User: The target is a maltose acetyltransferase domain-containing protein from Bacillales: MLTEKEKMLQGAMYNPSDVQLAHDRMISKLMTRRYNNLLEDEVNARCKLIKEIFGTTGEHIHVEANIRVDYGYNIHVGENFYSNHDLTILDGASVTIGDNWMIAPGVKIGNNVVIASGAVVTKDIPDNAVVAGIPATVIRQIK

The starting minibinder is: SPSPAERKAQLEEVVEVKRAMLEQEQREHGGNPELLEEILGFFEIAIERLRPDYPEGAEELEELIREIRAAQ

In silico complex, binder last:
Amino acid sequence: MLTEKEKMLQGAMYNPSDVQLAHDRMISKLMTRRYNNLLEDEVNARCKLIKEIFGTTGEHIHVEANIRVDYGYNIHVGENFYSNHDLTILDGASVTIGDNWMIAPGVKIGNNVVIASGAVVTKDIPDNAVVAGIPATVIRQIK
Amino acid sequence: SPSPAERKAQLEEVVEVKRAMLEQEQREHGGNPELLEEILGFFEIAIERLRPDYPEGAEELEELIREIRAAQ
Repeated sequence: MLTEKEKMLQGAMYNPSDVQLAHDRMISKLMTRRYNNLLEDEVNARCKLIKEIFGTTGEHIHVEANIRVDYGYNIHVGENFYSNHDLTILDGASVTIGDNWMIAPGVKIGNNVVIASGAVVTKDIPDNAVVAGIPATVIRQIK
Repeated sequence: SPSPAERKAQLEEVVEVKRAMLEQEQREHGGNPELLEEILGFFEIAIERLRPDYPEGAEELEELIREIRAAQ
């Protein structure tokens, strides 16, 4: 039998009120609170913690505070990931981001999203989308 | 796909957004030259991806990066 977390990780319908998933979101909130309270000059600590918050990353990553995520571990980013302030990623389903990525301040990214390498995101991205380009635009919907 | 006029406006907006971000990063991290230089590296990669579509905008952003480096 699949747990609700296993259903989520497989992209199936799942119950977000599940006790384990609620606990995972609480842990993610604690980790992002830690990240958002680190000083700007705590470069090594910031880099280490963002790599623990996101599911996977490349080596070079820079994320300005504050960040907000649901789980964190559903977020998979490539090499050379840059985000300006106030990034929100609602990763209730997979969010996959290619290499050489740049995000303008205040962007909100929905769930079940694929962002192609090299995209420059200047506006919010809806759920269930593939986006690409400079600036990034929705090129396909995911169902 | 966007019209030529819409495409030009999109590219101009990308340059304006990147300019604003570069100026903000300089304000926030100008006292930490090593960190600022690492941040500039992300912008240089982004500029090279912009260059085929908008060489004039790429040059404008490169000039801003040179000014930021000179101020360090």

Where does it sit?

Expert: Every structure and binding effect here is computed, not measured. Two binder helices lie across the target's strands and loops. Helix 1 runs from target I134 and P135 toward N84, H85 and E64, while helix 2 covers target H60 to H62, N80 to Y82, and M102. Each design mutates the parent sequence, meaning the best so far.

User: Does R7F/M21T compromise recognition of the target?

Expert: Yes, predicted recognition is severely compromised. In helix 1, R7 hydrogen-bonds to the target's I134 backbone, and M21 nestles among target N84, M102, A104 and P105. Phenylalanine cannot donate that bond and threonine has less reach, but no reliable pose emerges to show which matters.

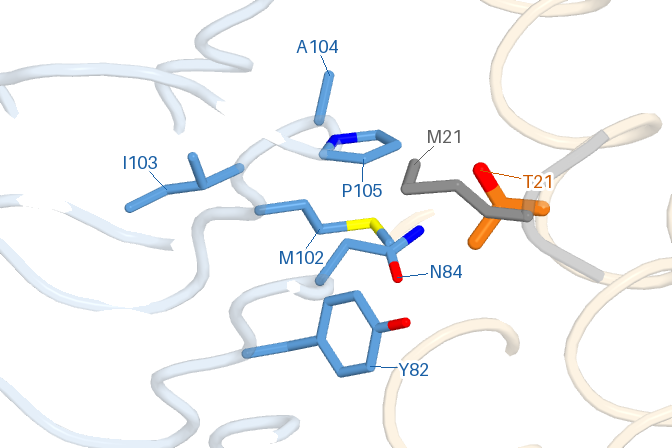
M21T near target N84, M102, A104 and P105, with the old side chain gray, the new orange and target residues blue. Dashes in these pictures mark polar contacts in a single prediction; a bond that most other predictions lack is treated as absent in the text.

User: True or false: E13Q/F43V would boost affinity.

Expert: False; predicted affinity drops sharply, and the binder's placement is uncertain. E13 has no stable contact, whereas F43 in helix 2 rests against target Y82 and M102, so losing that ring is the likelier cause.

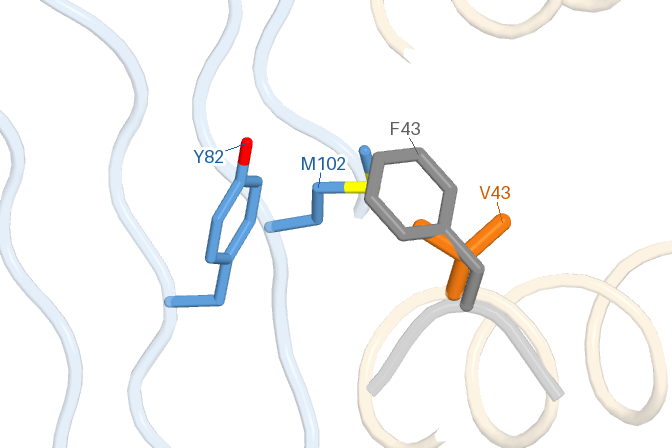
F43V beside target Y82 and M102.

User: Tell me if Q24S/E28T/I39N compromises binding.

Expert: Yes, modelled binding suffers badly, with no dependable pose. Originally, Q24 hydrogen-bonds to target N84 and H85, E28 bonds to that same histidine, and I39 touches target H62. Shorter polar side chains may fall short, and asparagine may pack poorly.

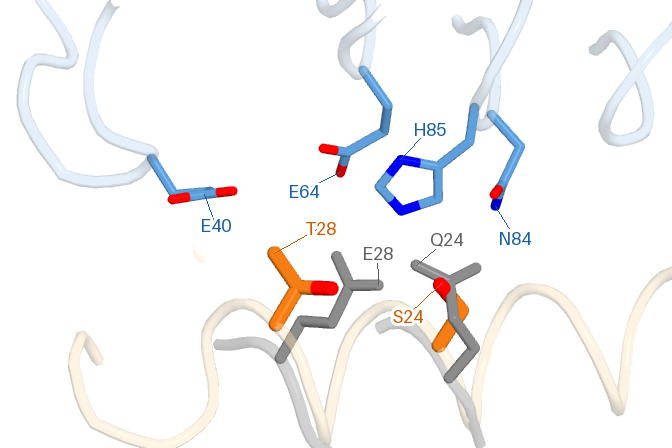
E28T and Q24S near target E64, N84 and H85.

User: Explain what E25A/R49L does to binding.

Expert: It greatly impairs predicted binding. Alanine gives up E25's hydrogen bond and packing with target Y82, although binder M21 and I39 now reach that ring. Leucine keeps R49's contact with target G118, so suspicion falls on E25A.

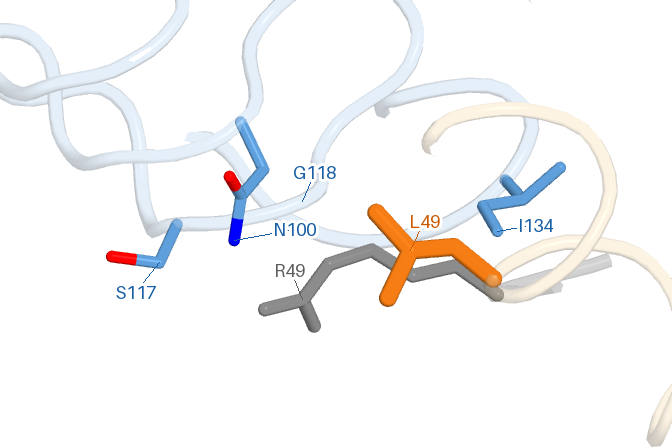
R49L near target N100, G118 and I134.

User: Evaluate R7V/V14M/F42S: better binder, worse binder, or equivalent?

Expert: A far worse binder, as predicted, with no trustworthy placement. F42 in helix 2 spans target H60 to H62 and N80 to Y82, a surface serine is probably too small to cover. R7's bond to target I134 and V14's packing against target I134 and P135 are also at risk.

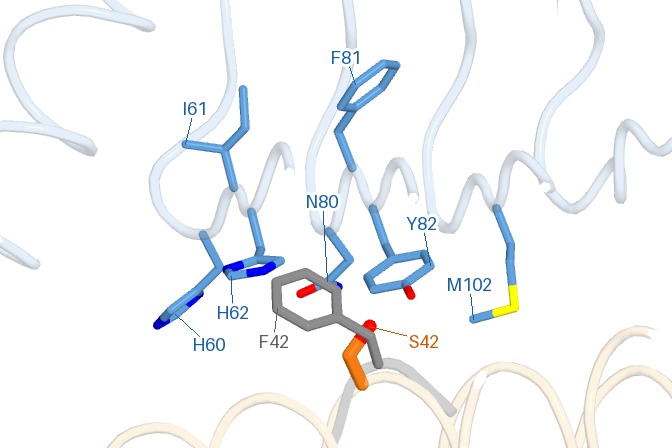
F42S, overlaid on the parent's pose, near target H60, H62 and Y82.

User: Does V17I/F43S compromise recognition?

Expert: Yes, computed recognition weakens. Isoleucine preserves V17's contact with target T122, but serine loses F43's hold on target Y82 and M102, and binder K18 leaves target V120. The missing ring again looks responsible.

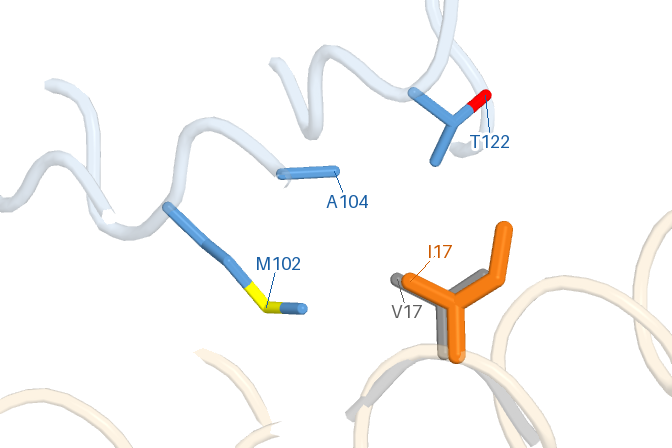
V17I near target M102, A104 and T122.

User: True or false: V17R/E28Q would raise affinity.

Expert: False; expected affinity falls steeply. A long, charged arginine replaces the compact valine against target T122, while glutamine alters the binder's link to target H85. Crowding is plausible, though the pose is too uncertain to confirm it.

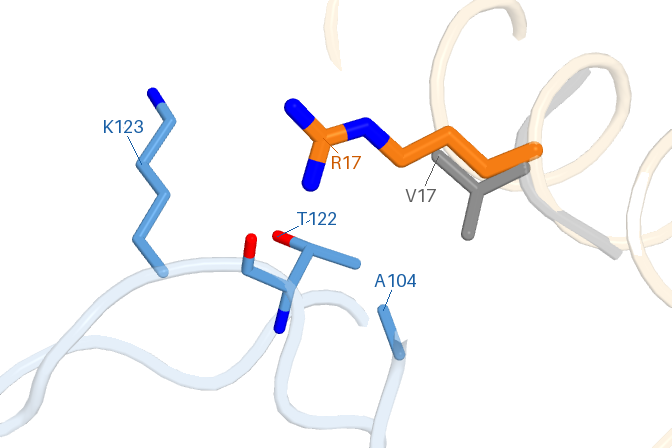
V17R, overlaid on the parent's pose, near target T122 and K123.

User: Tell me if F42M/R49L compromises binding.

Expert: Yes, predicted binding is weaker. Methionine keeps part of F42's footprint but loses target N80 and F81, and binder K18 and M21 slip off target M102. L49 still meets target G118. A broad, flat ring seems to suit position 42 better than a flexible chain.

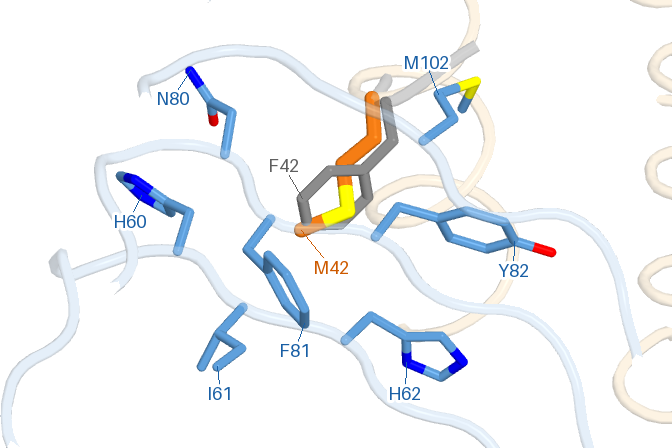
F42M among target H60, H62, N80, F81 and Y82.

User: What does V17H/R49T do to binding?

Expert: It strongly impairs modelled binding. H17 still touches target T122, while T49 only grazes target G118, where arginine rests, and I134. These modest changes don't explain so large a loss.

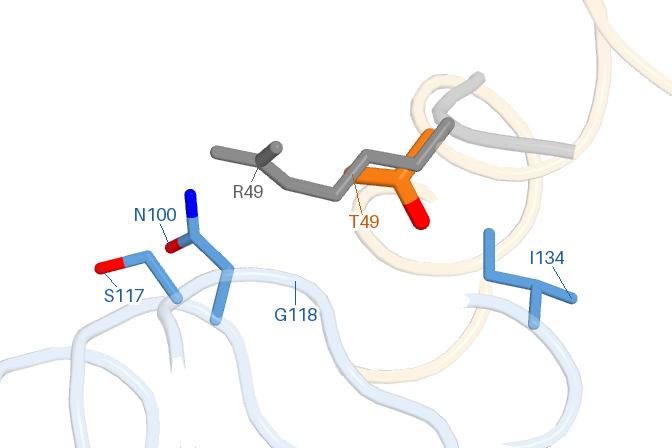
R49T near target G118 and I134.

User: Is Q10W/V14M/I39H better, worse, or equivalent?

Expert: Much worse in the predictions, without a credible pose. Binder Q10 and V14 lie against target P135, and I39 against target H62. Larger replacements may not fit, but their effects can't be separated.

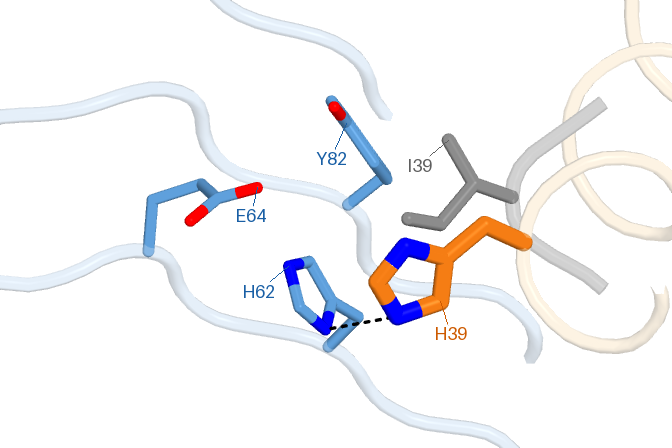
I39H near target H62, E64 and Y82.

User: Does E28R/L35I/L50A compromise recognition?

Expert: Yes, predicted recognition is far poorer. Yet R28 trades glutamate's repulsion from target E64 for salt bridges to target E40 and E64. I35 keeps target V43 and adds D41, and position 50 still just brushes target I134. Binder Q24 loses its bond to target H85, and E25 its packing on target Y82, which may outweigh the improved charge pairing.

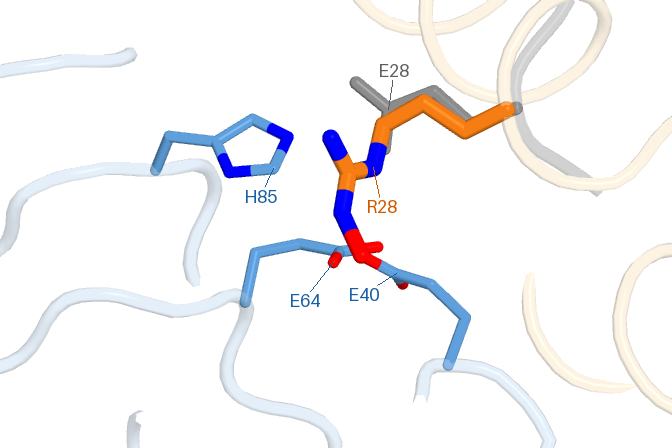
E28R near target E40, E64 and H85.

User: True or false: E38R/R49N/D53L would boost affinity.

Expert: True, predicted affinity goes up, and this becomes the parent sequence. Two helix 2 acids without lasting contacts give way to residues that engage: R38 lies against target V43 and hydrogen-bonds to the target's I61 backbone, while L53 meets hydrophobic target I134. N49 largely lets go of target G118. The wider footprint probably helps, though no mutation is isolated.

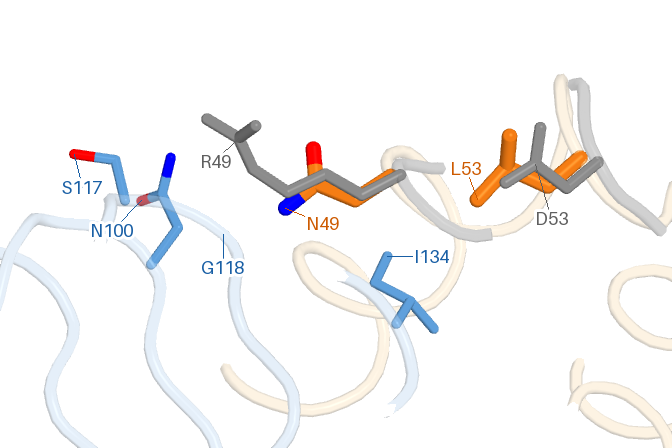
R49N and D53L near target N100, G118 and I134.

User: Tell me if Q24T/I45R compromises binding.

Expert: Yes, computed binding falls below the new parent's. Threonine loses Q24's hydrogen bonding at target N84 and H85. R45 bonds to target N80 but gives up isoleucine's contact with target N100, and binder K18 and M21 leave target M102. The new bonding apparently doesn't repay those losses.

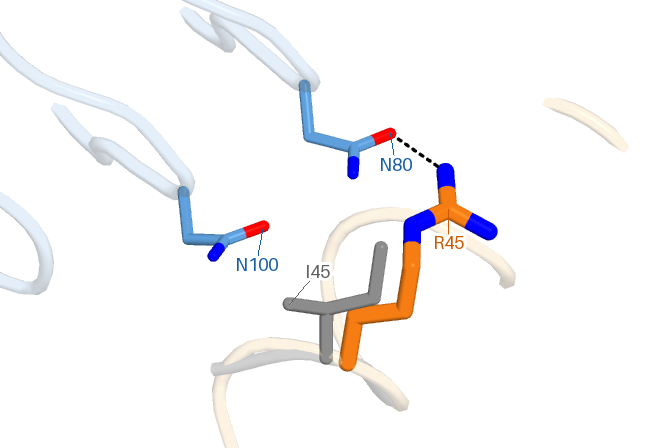
I45R beside target N80 and N100.

User: Explain what E25F/I39V/F43M does to binding.

Expert: It impairs predicted binding. F25 touches target Y82 without glutamate's hydrogen bond, and M43 keeps target M102 but loses Y82. V39 retains target H62 and adds Y82, while binder M21 leaves target A104 and P105. The tyrosine seems to need more than nonpolar neighbors alone.

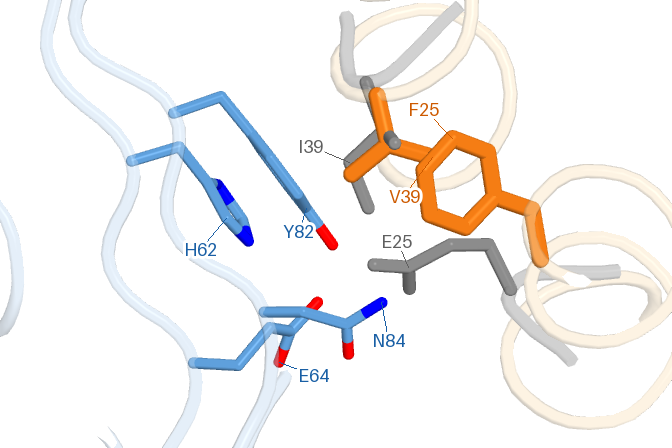
E25F and I39V near target H62, E64 and Y82.

User: Evaluate E25K/E28D: better, worse, or equivalent?

Expert: A far worse binder, as modelled. K25 turns repulsion from target E64 into a salt bridge and bonds to target N84 and H85, but abandons target Y82. The shorter D28 scarcely reaches target H85. The glutamates' original contacts appear to matter more than charge matching.

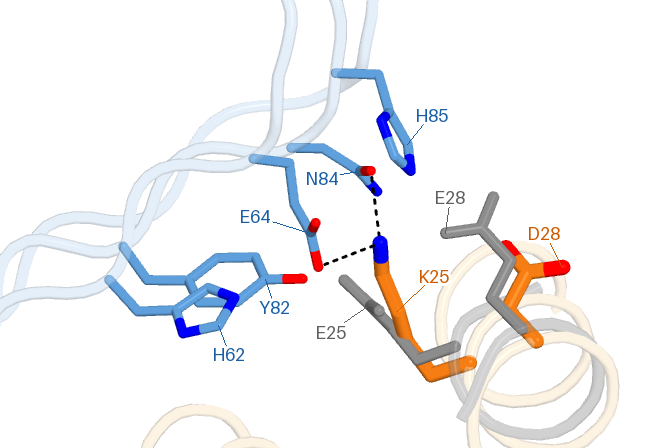
E25K and E28D near target E64, Y82, N84 and H85.

User: Does K18M/E44D compromise recognition?

Expert: No, predicted recognition improves, making this the parent sequence. In helix 1, M18 keeps lysine's contact with target M102, though not V120. Position 44 has no stable contact either way. Removing a charge beside the target's nonpolar methionine is the likely benefit.

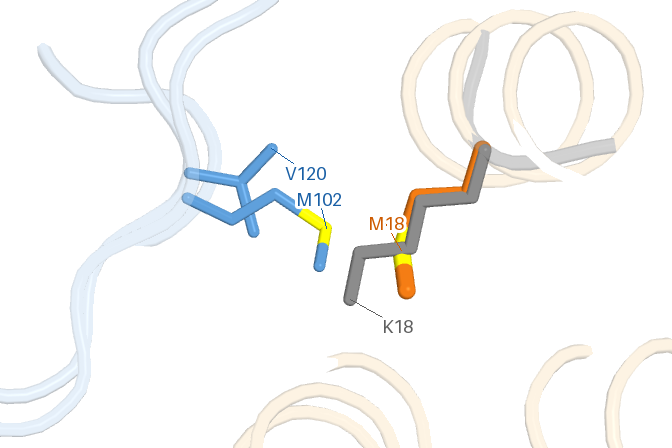
K18M beside target M102 and V120.

User: True or false: N49Q/I65V would boost affinity.

Expert: False; expected affinity stays about level, so the parent sequence stands. Glutamine reaches further than asparagine, bonding to the target's N100 backbone and touching G118, without evident reward. Position 65, in helix 3, stays off the interface.

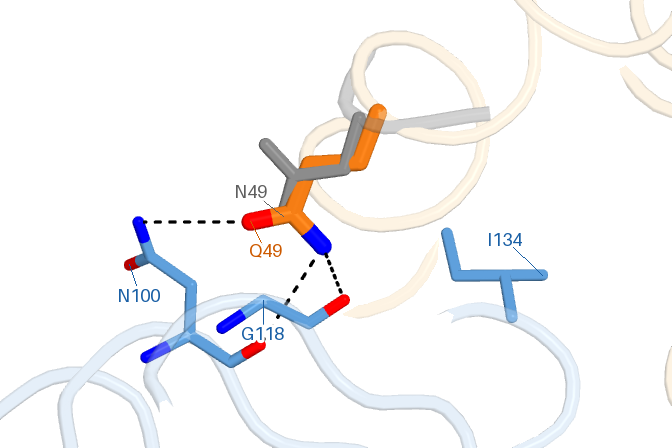
N49Q near target N100, G118 and I134.

User: Tell me if M18L/D44E compromises binding.

Expert: No, predicted binding is essentially intact, and the parent sequence is kept. Leucine meets target M102 as methionine does. Restoring binder E44, still without a partner, shows no clear cost, suggesting the earlier gain comes from a nonpolar position 18.

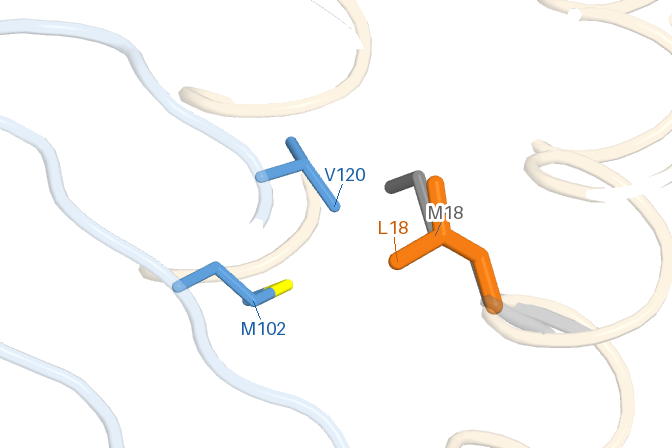
M18L beside target M102 and V120.

User: Which design is best overall?

Expert: The one carrying K18M/E38R/E44D/R49N/D53L, predicted to bind far better than the start, with a confidently modelled interface: SPSPAERKAQLEEVVEVMRAMLEQEQREHGGNPELLERILGFFDIAIENLRPLYPEGAEELEELIREIRAAQ

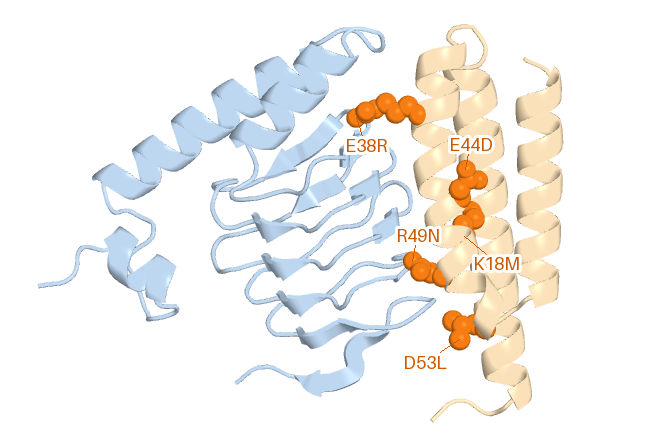
The final complex, target pale blue and binder pale orange, with mutated side chains as orange spheres.

User: What does this target want from a binder?

Expert: The predictions favor a nonpolar center: aromatic F42 across the target's H62 and Y82 strands, aromatic F43 against target Y82 and M102, and M21 plus methionine or leucine at 18 beside target M102. Around it, they favor keeping aliphatic V14, V17, I39 and I45, with Q24, E25 and E28 hydrogen-bonding to target N84, Y82 and H85 respectively. R38 and L53 extend the interface to target I61 and I134, while position 49 accepts asparagine or glutamine.

They disfavor replacing either phenylalanine, shortening the polar side chains, or making 25 or 28 positive to pair with target E64. Because the mutations come in groups, these preferences for single positions remain inferences.